# A minibinder against a DUF2867 domain-containing protein

The target was a DUF2867 domain-containing protein from Actinomycetes.

Target sequence: MSASADRFDRIDYRDTYSVALPEPMDAPAFCARILEAAPRWLEMLLSARDVVAGRLGFQTQERNYGRSVHLSVGGKFGPLVVRSIEADRVVCADSDPHLAFRAIFTTREGIAPRGSFTTEVQLNDTLGRAYFAVVKPFHRLIIPSLVSAPFPGKAVAE

Starting binder: QSLFEIMEETYRLMSKYMPPEPARAMERMLEVMESTDGDDDPEFKFDFFFTMLAYLAIILLRRRR

Backbone model:
């Protein structure tokens, strides 16, 4: 049994975007700030997806009430399912036969505190590889914007 | 009208506004999905459609008119 949802057989893709934090914060706070700052068009799209998915018998997300995010293990925010919550590390993940991914929120203390968002992907077959080829440019366009949104600085690729 | 046909129509509308690399990737994904006709994972294809819609939303939000 994978205890922490951190175990992949291999990592086929990884990237990290980091941002300077205006003040020290732990990884749960960093994660919550990013989720709370998600743009309304994304919230609307995810809501529409859930309405249609529910009528088709597919998995649906837990609703996030208002603009206040409460992280709990098993909580769902779009494609993200929270797997673990630690002071310096929040791991979200999901998988299917075609691909698996992790989204990892970390924070680093010190004089110049930083938050980092790492994406790791395992690609399991042709359909998963084709899917990720579409997702990758979208991901590289959107994720820096989402990570930057709650903070004064810009996220930088590591 | 099937989900695949809707996805093809959506691609046709949005490809004019996409850079070549993501457009070719999307075309390839549609080809792969067609070749796996009788798909074992309809939820995977459904979620890909919402990925297309997210792309479309970005295109529309960035255009002035």
């Amino acid at each position: 049994m994978s205890a922490s949802a951190d175990r992949f057989d291999r990592i086929d893709y990884r990237d990290t975007y980091s941002v300077a934090l205006p003040e020290p914060m732990d990884a749960p706070a960093f994660c919550a700030r990013i989720l709370e700052a998600a743009p309304r068009w994304l919230e609307m799209l995810l809501s529409a997806r859930d309405v249609v998915a529910g009528r088709l018998g597919f998995q649906t997300q837990e609703r996030n009430y208002g603009r206040s995010v409460h992280l709990s293990v098993g909580g769902k925010f779009g494609p993200l399912v929270v797997r673990s919550i630690e002071a310096d590390r929040v791991v979200c993940a999901d998988s299917d036969p075609h691909l698996a991914f992790r989204a990892i929120f970390t924070t680093r203390e010190g004089i110049a505190p930083r938050g980092s968002f790492t994406t790791e992907v395992q690609l399991n077959d042709t359909l998963g590889r084709a899917y990720f080829a579409v997702v990758k440019p979208f991901h590289r366009l959107i994720i820096p914007s989402l990570v930057s949104a709650p903070f004064p600085g810009k996220a930088v690729a590591e | 009208q099937s989900l695949f046909e809707i996805m093809e129509e959506t691609y046709r509308l949005m490809s004019k506004y996409m850079p070549p690399e993501p457009a070719r990737a999307m075309e390839r994904m549609l080809e792969v999905m067609e070749s796996t006709d009788g798909d074992d994972d309809p939820e995977f294809k459904f979620d890909f459609f919402f990925t297309m819609l997210a792309y479309l939303a970005i295109i529309l939000l960035r255009r002035r008119r």

All structures and binding effects described here were computed from models of the complex, not measured.

## The binder's loop and the start of helix 3

The first variant carried p.Asp40Ile, at a binder loop residue that had no stable contact with the target. The bottom line was improved predicted binding, and the mutation was carried forward. Ile40 lay against target Leu127, probably extending the hydrophobic interface in a way a carboxylate could not. The gain came despite the loss of binder Asp41's hydrogen bond to target His98 and binder Leu53's contact with target Leu45.

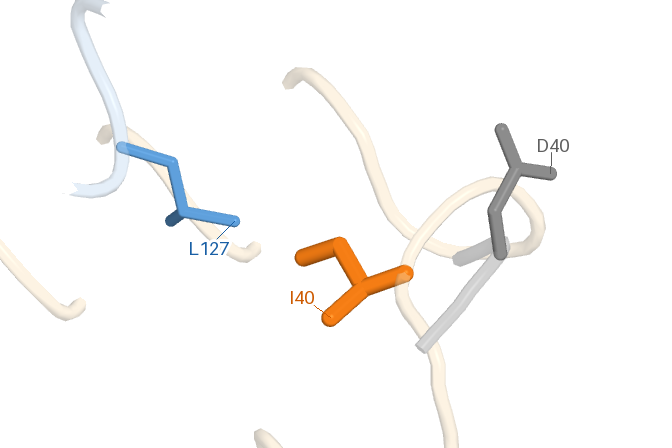
The p.Asp40Ile site beside target Leu127, with the old side chain gray, the new one orange and target residues blue. In every panel, a dashed line is a polar contact in that particular model; the text counts only contacts that most of the models share.

Next, p.Asp47Asn altered a helix 3 residue that formed a salt bridge with target Arg49. Modeling suggested that the binder retained its affinity, and the mutation was not adopted. Asn47 hydrogen-bonded to the same arginine, so a neutral polar partner apparently sufficed.

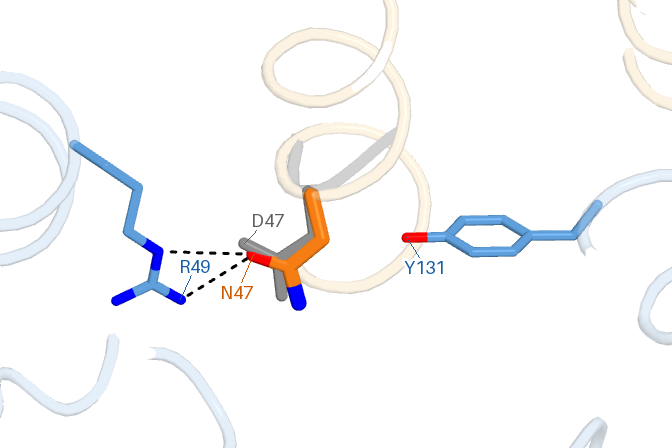
The p.Asp47Asn site with target Arg49 and Tyr131.

The pair p.Phe46Leu and p.Arg62Ala changed both ends of helix 3. Phe46 had touched target Arg49, Val52, Ala53, Leu56 and Phe58, while Arg62 had met target Leu141. By the models, this was a gain for binding, and both mutations were kept. Leu46 held only Val52, Ala53 and Phe58, Ala62 made no lasting contact, and binder Glu21 reached target Pro137. Leucine may have fitted the patch more comfortably, but the contacts did not explain the gain or show which mutation produced it.

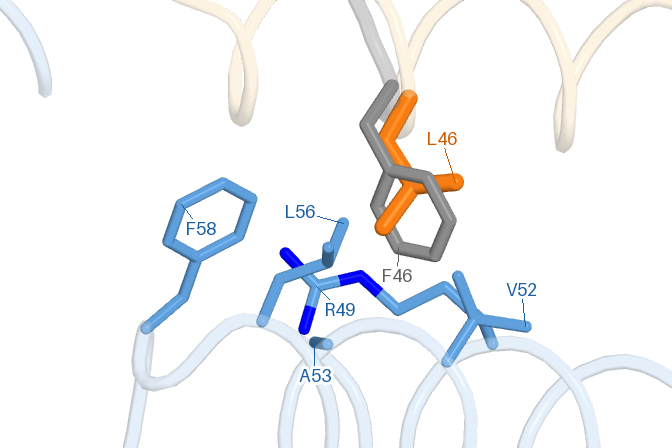
The p.Phe46Leu site with target Arg49, Val52, Ala53, Leu56 and Phe58.

## The target helix bearing Tyr131 and Val134

Another variant combined p.Met29Ala with p.Asp47Asn. Met29, in binder helix 2, had spanned target Leu127, Ala130 and Tyr131, and Asp47 had paired with target Arg49. When these mutations entered the best design so far, predicted binding weakened. Ala29 reached only Ala130, while Asn47 again hydrogen-bonded to Arg49. Since p.Asp47Asn alone had been neutral in an earlier background, the missing methionine side chain was the likelier cause.

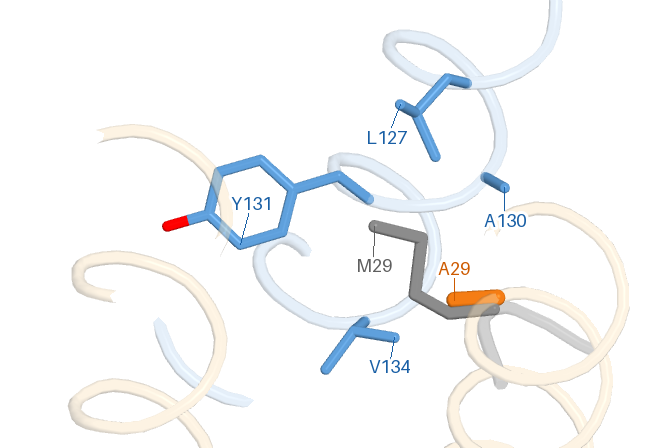
The p.Met29Ala site with target Leu127, Ala130, Tyr131 and Val134.

The mutations p.Thr51Asp and p.Ile59Ala both fell in helix 3, where Thr51 had grazed target Tyr131, Val134 and Val135 and Ile59 had no regular partner. In their presence, modeled binding appeared greatly diminished. Asp51 hydrogen-bonded to Tyr131, Ala59 stayed clear of the target, and binder Ala54 lost target Phe138. Burying a charge among nonpolar side chains may have cost more than the hydrogen bond repaid.

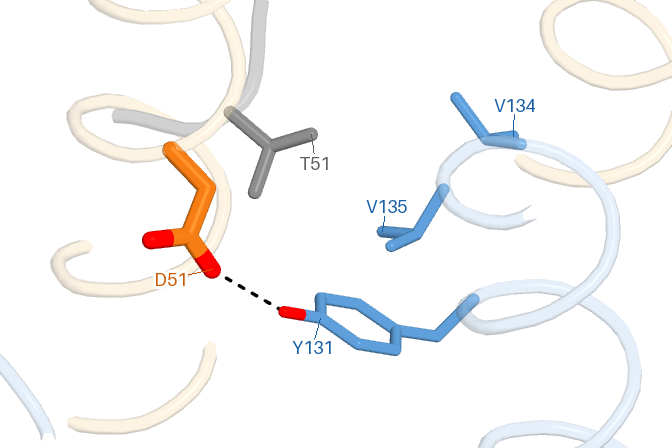
The p.Thr51Asp site, in the variant with p.Ile59Ala, near target Tyr131, Val134 and Val135.

Then p.Thr51Asp was paired with p.Ala62Ile, changing the same lightly engaged threonine and an alanine with no settled contact. The predicted result was much poorer binding. Asp51 again bonded to target Tyr131, Ile62 only brushed target Leu141, and binder Met26 lost target Val134, as it had in the previous variant. The shared aspartate was the natural suspect, although neither pair isolated it.

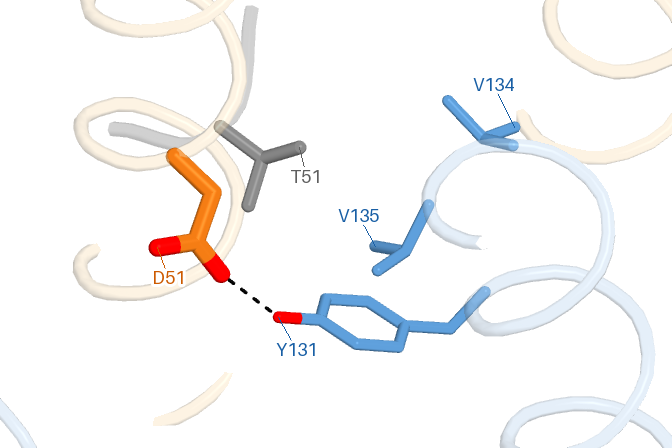
The p.Thr51Asp site, in the variant with p.Ala62Ile, near target Tyr131, Val134 and Val135.

## Around target Pro137, Phe138 and Leu45

In binder helix 2, p.Pro22Asp replaced a proline that rested on target Pro137. Modeling suggested that the binder lost affinity. Asp22 still touched Pro137, but binder Glu21 no longer did, and binder Tyr55 lost both its packing and its hydrogen bond with target Val134. Proline's rigid, nonpolar ring probably suited this spot and helped hold neighboring contacts in place.

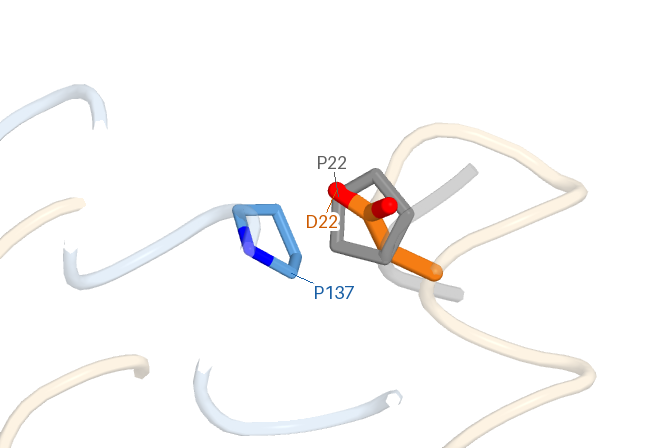
The p.Pro22Asp site with target Pro137.

The next variant joined p.Asp47Asn, at the salt bridge to target Arg49, with p.Tyr55Leu. Tyr55 had lain against target Val134 and Phe138 and hydrogen-bonded to the backbone of both. Judged by the models, the pair was a large loss for binding. Asn47 bonded to Arg49 as before, but Leu55 kept only the Phe138 packing. Leucine lacks tyrosine's reach and hydroxyl group, which likely accounted for most of the loss.

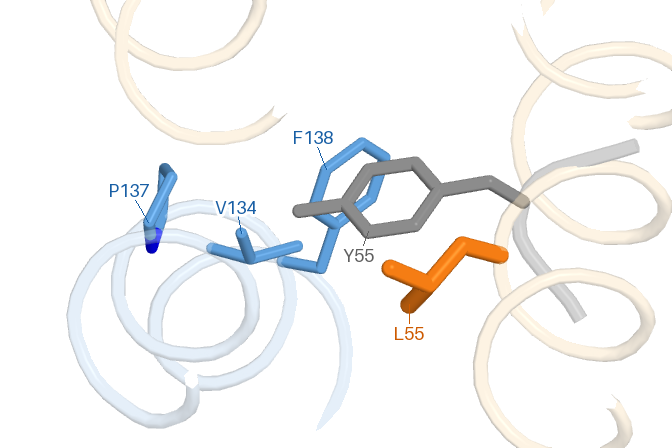
The p.Tyr55Leu site with target Val134, Pro137 and Phe138.

The pair p.Phe50Leu and p.Ala54Ile lay a turn apart in helix 3, where Phe50 had covered target Leu45 and Arg49 and Ala54 had met target Phe138. When both were introduced, predicted binding was greatly weakened. Leu50 kept both partners, and Ile54 touched target Trp41, Leu42, Leu45 and Phe138. More contacts evidently did not mean a better fit: isoleucine may have crowded the site, or leucine may have been a poor substitute for the ring.

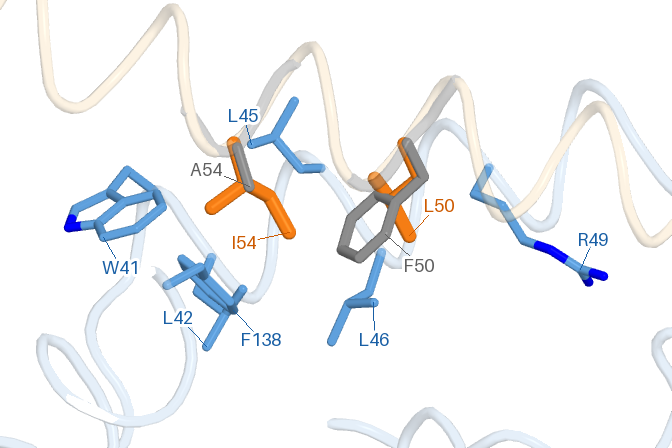
The p.Ala54Ile and p.Phe50Leu sites with target Trp41, Leu42, Leu45, Leu46, Arg49 and Phe138.

Back in helix 2, p.Pro22Gln and p.Ala25Leu replaced the proline against target Pro137 and an alanine against target Ala133 and Val134. With both present, modeled binding appeared sharply diminished. Gln22 retained Pro137, but Leu25 touched only Ala133, and binder Val32 lost target Thr126 and Ala130. The larger side chains may have pushed helix 2 out of position, though their separate shares were unknown.

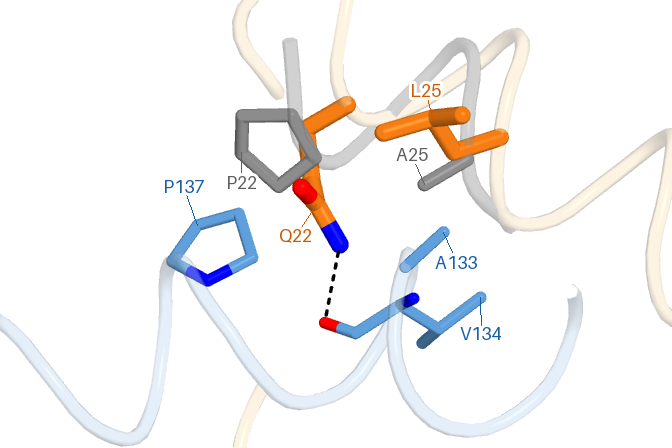
The p.Ala25Leu and p.Pro22Gln sites with target Ala133, Val134 and Pro137.

## The center of the interface

One variant combined p.Met29Ala and p.Phe50Leu, at residues that had touched target Leu127, Ala130 and Tyr131, and target Leu45 and Arg49, respectively. The bottom line was far poorer predicted binding. Ala29 kept only Ala130 and Leu50 only Arg49, so hydrophobic coverage probably thinned on two target helices at once.

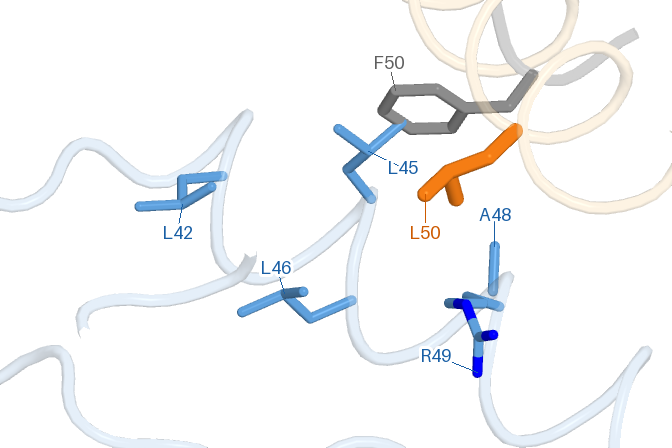
The p.Phe50Leu site with target Leu42, Leu45, Leu46, Ala48 and Arg49.

Then p.Thr51Asp was tested alone, at the threonine that skimmed target Tyr131, Val134 and Val135. Modeling suggested that the binder lost much of its affinity. The hydrogen bond to Tyr131 formed again, while binder Ala54 lost target Phe138 and binder Tyr55 lost its hydrogen bond to target Val134. The aspartate was thus sufficient for a large loss, consistent with the cost of stripping water from a charge with no countercharge to meet it.

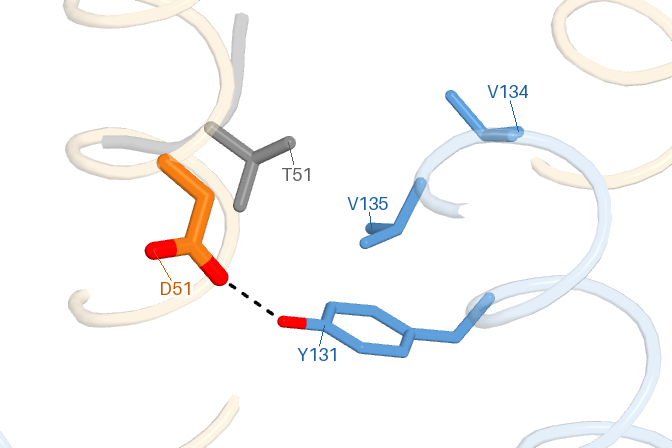
The p.Thr51Asp site with target Tyr131, Val134 and Val135.

The mutations p.Glu43Trp and p.Phe50Trp placed two tryptophans in helix 3. Glu43 had formed a salt bridge with target Arg49 and touched target Phe58, while Phe50 had covered target Leu45 and Arg49. In the predictions, this was a major loss for binding. Trp43 met target Ala53 and Phe58, and Trp50 added target Ala48, Val52 and a hydrogen bond to the Leu45 backbone. The salt bridge was gone, however, and binder Leu46 lost Val52, so lost charge pairing, crowding or both may have been responsible.

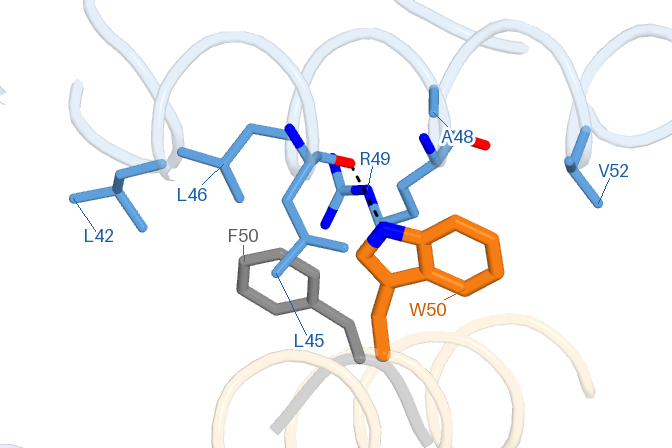
The p.Phe50Trp site with target Leu42, Leu45, Leu46, Ala48, Arg49 and Val52.

Next came p.Ala25Ser, facing target Ala133 and Val134, with p.Phe50Ile, facing target Leu45 and Arg49. When these were added to the best design so far, predicted binding weakened. Both new residues kept their predecessors' partners, so the contacts offered little explanation. A hydroxyl against a nonpolar surface, or a branched side chain in place of a flat ring, may have fitted less well.

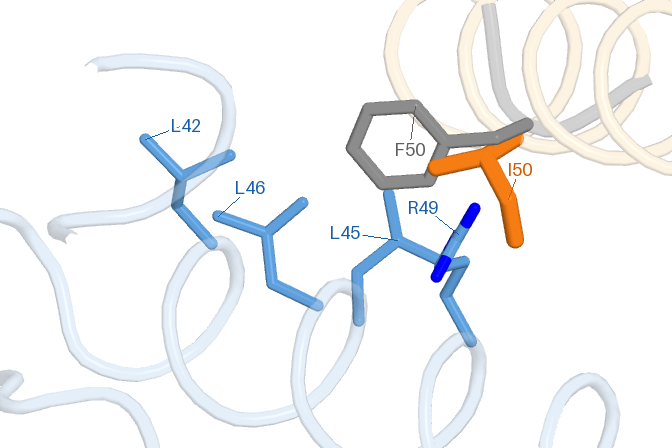
The p.Phe50Ile site with target Leu42, Leu45, Leu46 and Arg49.

## Binder helix 2 and the outer part of helix 3

The pair p.Ala25Lys and p.Arg28Asn changed the alanine against target Ala133 and Val134 and an arginine without a consistent partner. In their presence, modeled binding appeared strongly diminished. Lys25 retained both contacts and Asn28 just reached target Ala130, while binder Phe44 lost target Leu99. A long, charged residue probably suited the close approach at position 25 poorly, although the change at 28 could also have contributed.

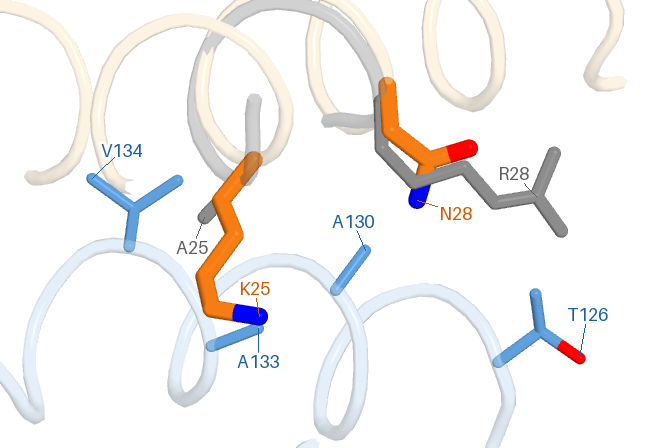
The p.Ala25Lys and p.Arg28Asn sites with target Thr126, Ala130, Ala133 and Val134.

Another variant paired p.Met29Ala, at the methionine spanning target Leu127, Ala130 and Tyr131, with p.Leu61Glu, at a leucine against target Trp41. The predicted result was much poorer binding. Ala29 again held only Ala130, Glu61 left Trp41, and binder Phe44 lost target Asp96 and Leu99. Giving up two separate hydrophobic contacts was the likely cost.

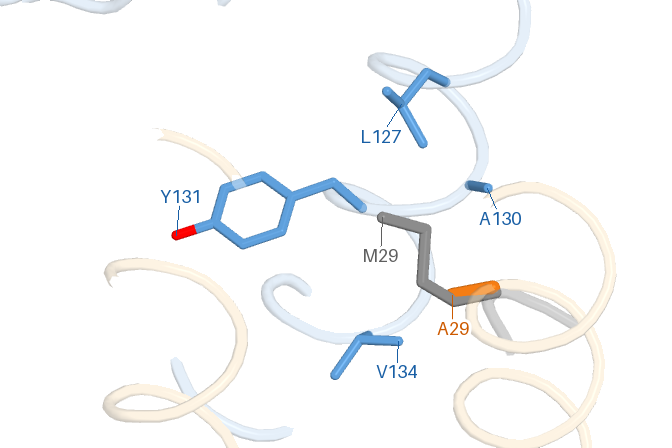
The p.Met29Ala site with target Leu127, Ala130, Tyr131 and Val134.

The single mutation p.Arg28Tyr replaced the helix 2 arginine that had no persistent target contact. Modeling suggested a steep drop in affinity. Tyr28 settled on target Ala130, while binder Val32 lost target Thr126 and Leu127. The ring may have gained its contact by displacing the residue one turn along the helix.

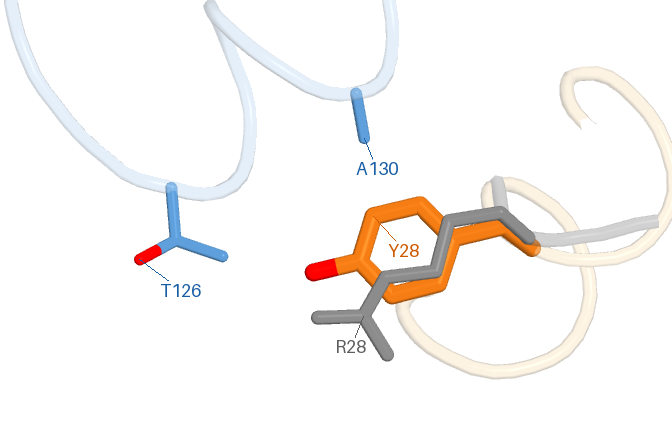
The p.Arg28Tyr site with target Thr126 and Ala130.

The pair p.Phe50Ala and p.Tyr55Asn removed two rings, one against target Leu45 and Arg49, the other packed and hydrogen-bonded to target Val134 and Phe138. By the models, this was a heavy loss for binding. Ala50 kept only Arg49, and Asn55 only touched Phe138, without either hydrogen bond. Both replacements were probably too short to do the rings' work.

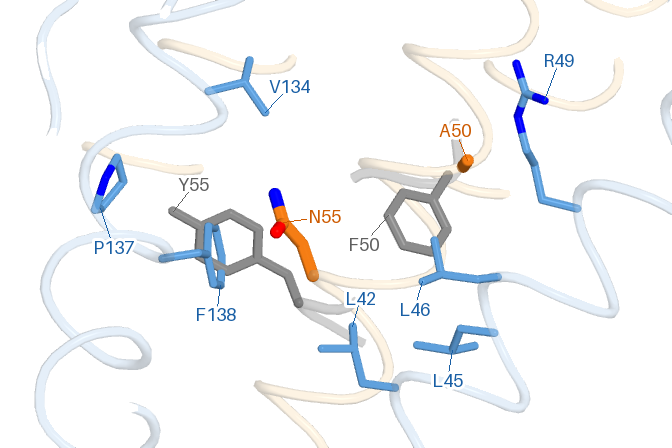
The p.Tyr55Asn and p.Phe50Ala sites with target Leu42, Leu45, Leu46, Arg49, Val134, Pro137 and Phe138.

In helix 2, p.Val32Thr altered a valine touching target Thr126, Leu127 and Ala130. When it was introduced, predicted binding was essentially unchanged, and it was not adopted. Thr32 kept only Leu127, and binder Phe44 lost target Leu99. Threonine's similar shape apparently sufficed at this edge of the interface.

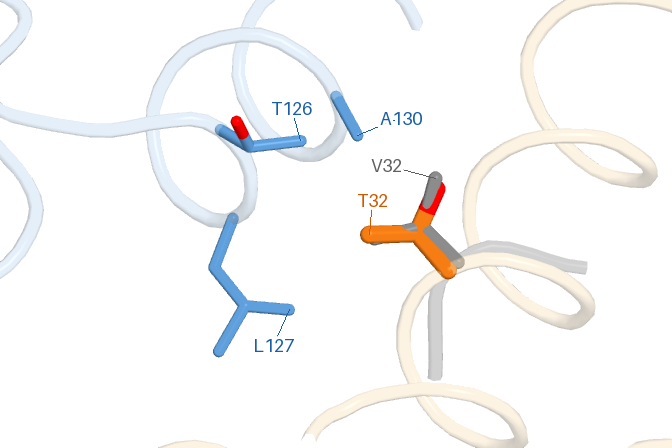
The p.Val32Thr site with target Thr126, Leu127 and Ala130.

## What the target wants from a binder

The best design overall carried p.Asp40Ile, p.Phe46Leu and p.Arg62Ala. It had a confidently modeled interface and was predicted to bind far better than the starting design.

Final binder: QSLFEIMEETYRLMSKYMPPEPARAMERMLEVMESTDGDIDPEFKLDFFFTMLAYLAIILLARRR

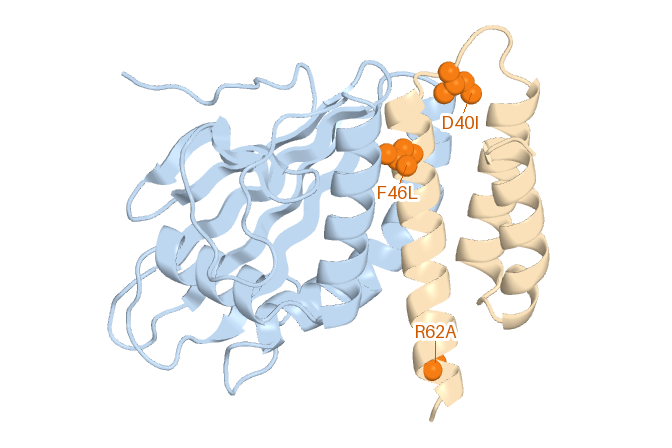
The final complex, with the target pale blue, the binder pale orange and side chains that differ from the start as orange spheres.

The predictions favored a largely hydrophobic binding face with closely matched side-chain sizes. Binder Ile40 and Met29 covered target Leu127, with Met29 and the unvaried Phe44 and Phe48 meeting target Tyr131. Binder Leu46 lay on target Val52, Ala53 and Phe58, Phe50 on target Leu45 and Arg49, and Ile58 and Leu61 on target Trp41. Binder Tyr55 supplied both packing and backbone hydrogen bonds at target Val134 and Phe138. Target Arg49 paired with binder Glu43 and Asp47, although asparagine was tolerated at 47, as threonine was at 32.

The models also favored keeping binder Pro22 and small residues at 25 and 54, and they most clearly disfavored aspartate at 51 and tyrosine at 28. Every variant that shortened Met29, enlarged Ala25 or Ala54, or replaced Phe50 or Tyr55 was predicted to bind worse, though each carried a second mutation. Added bulk or a new hydrogen bond was best avoided wherever it disturbed the packing already in place.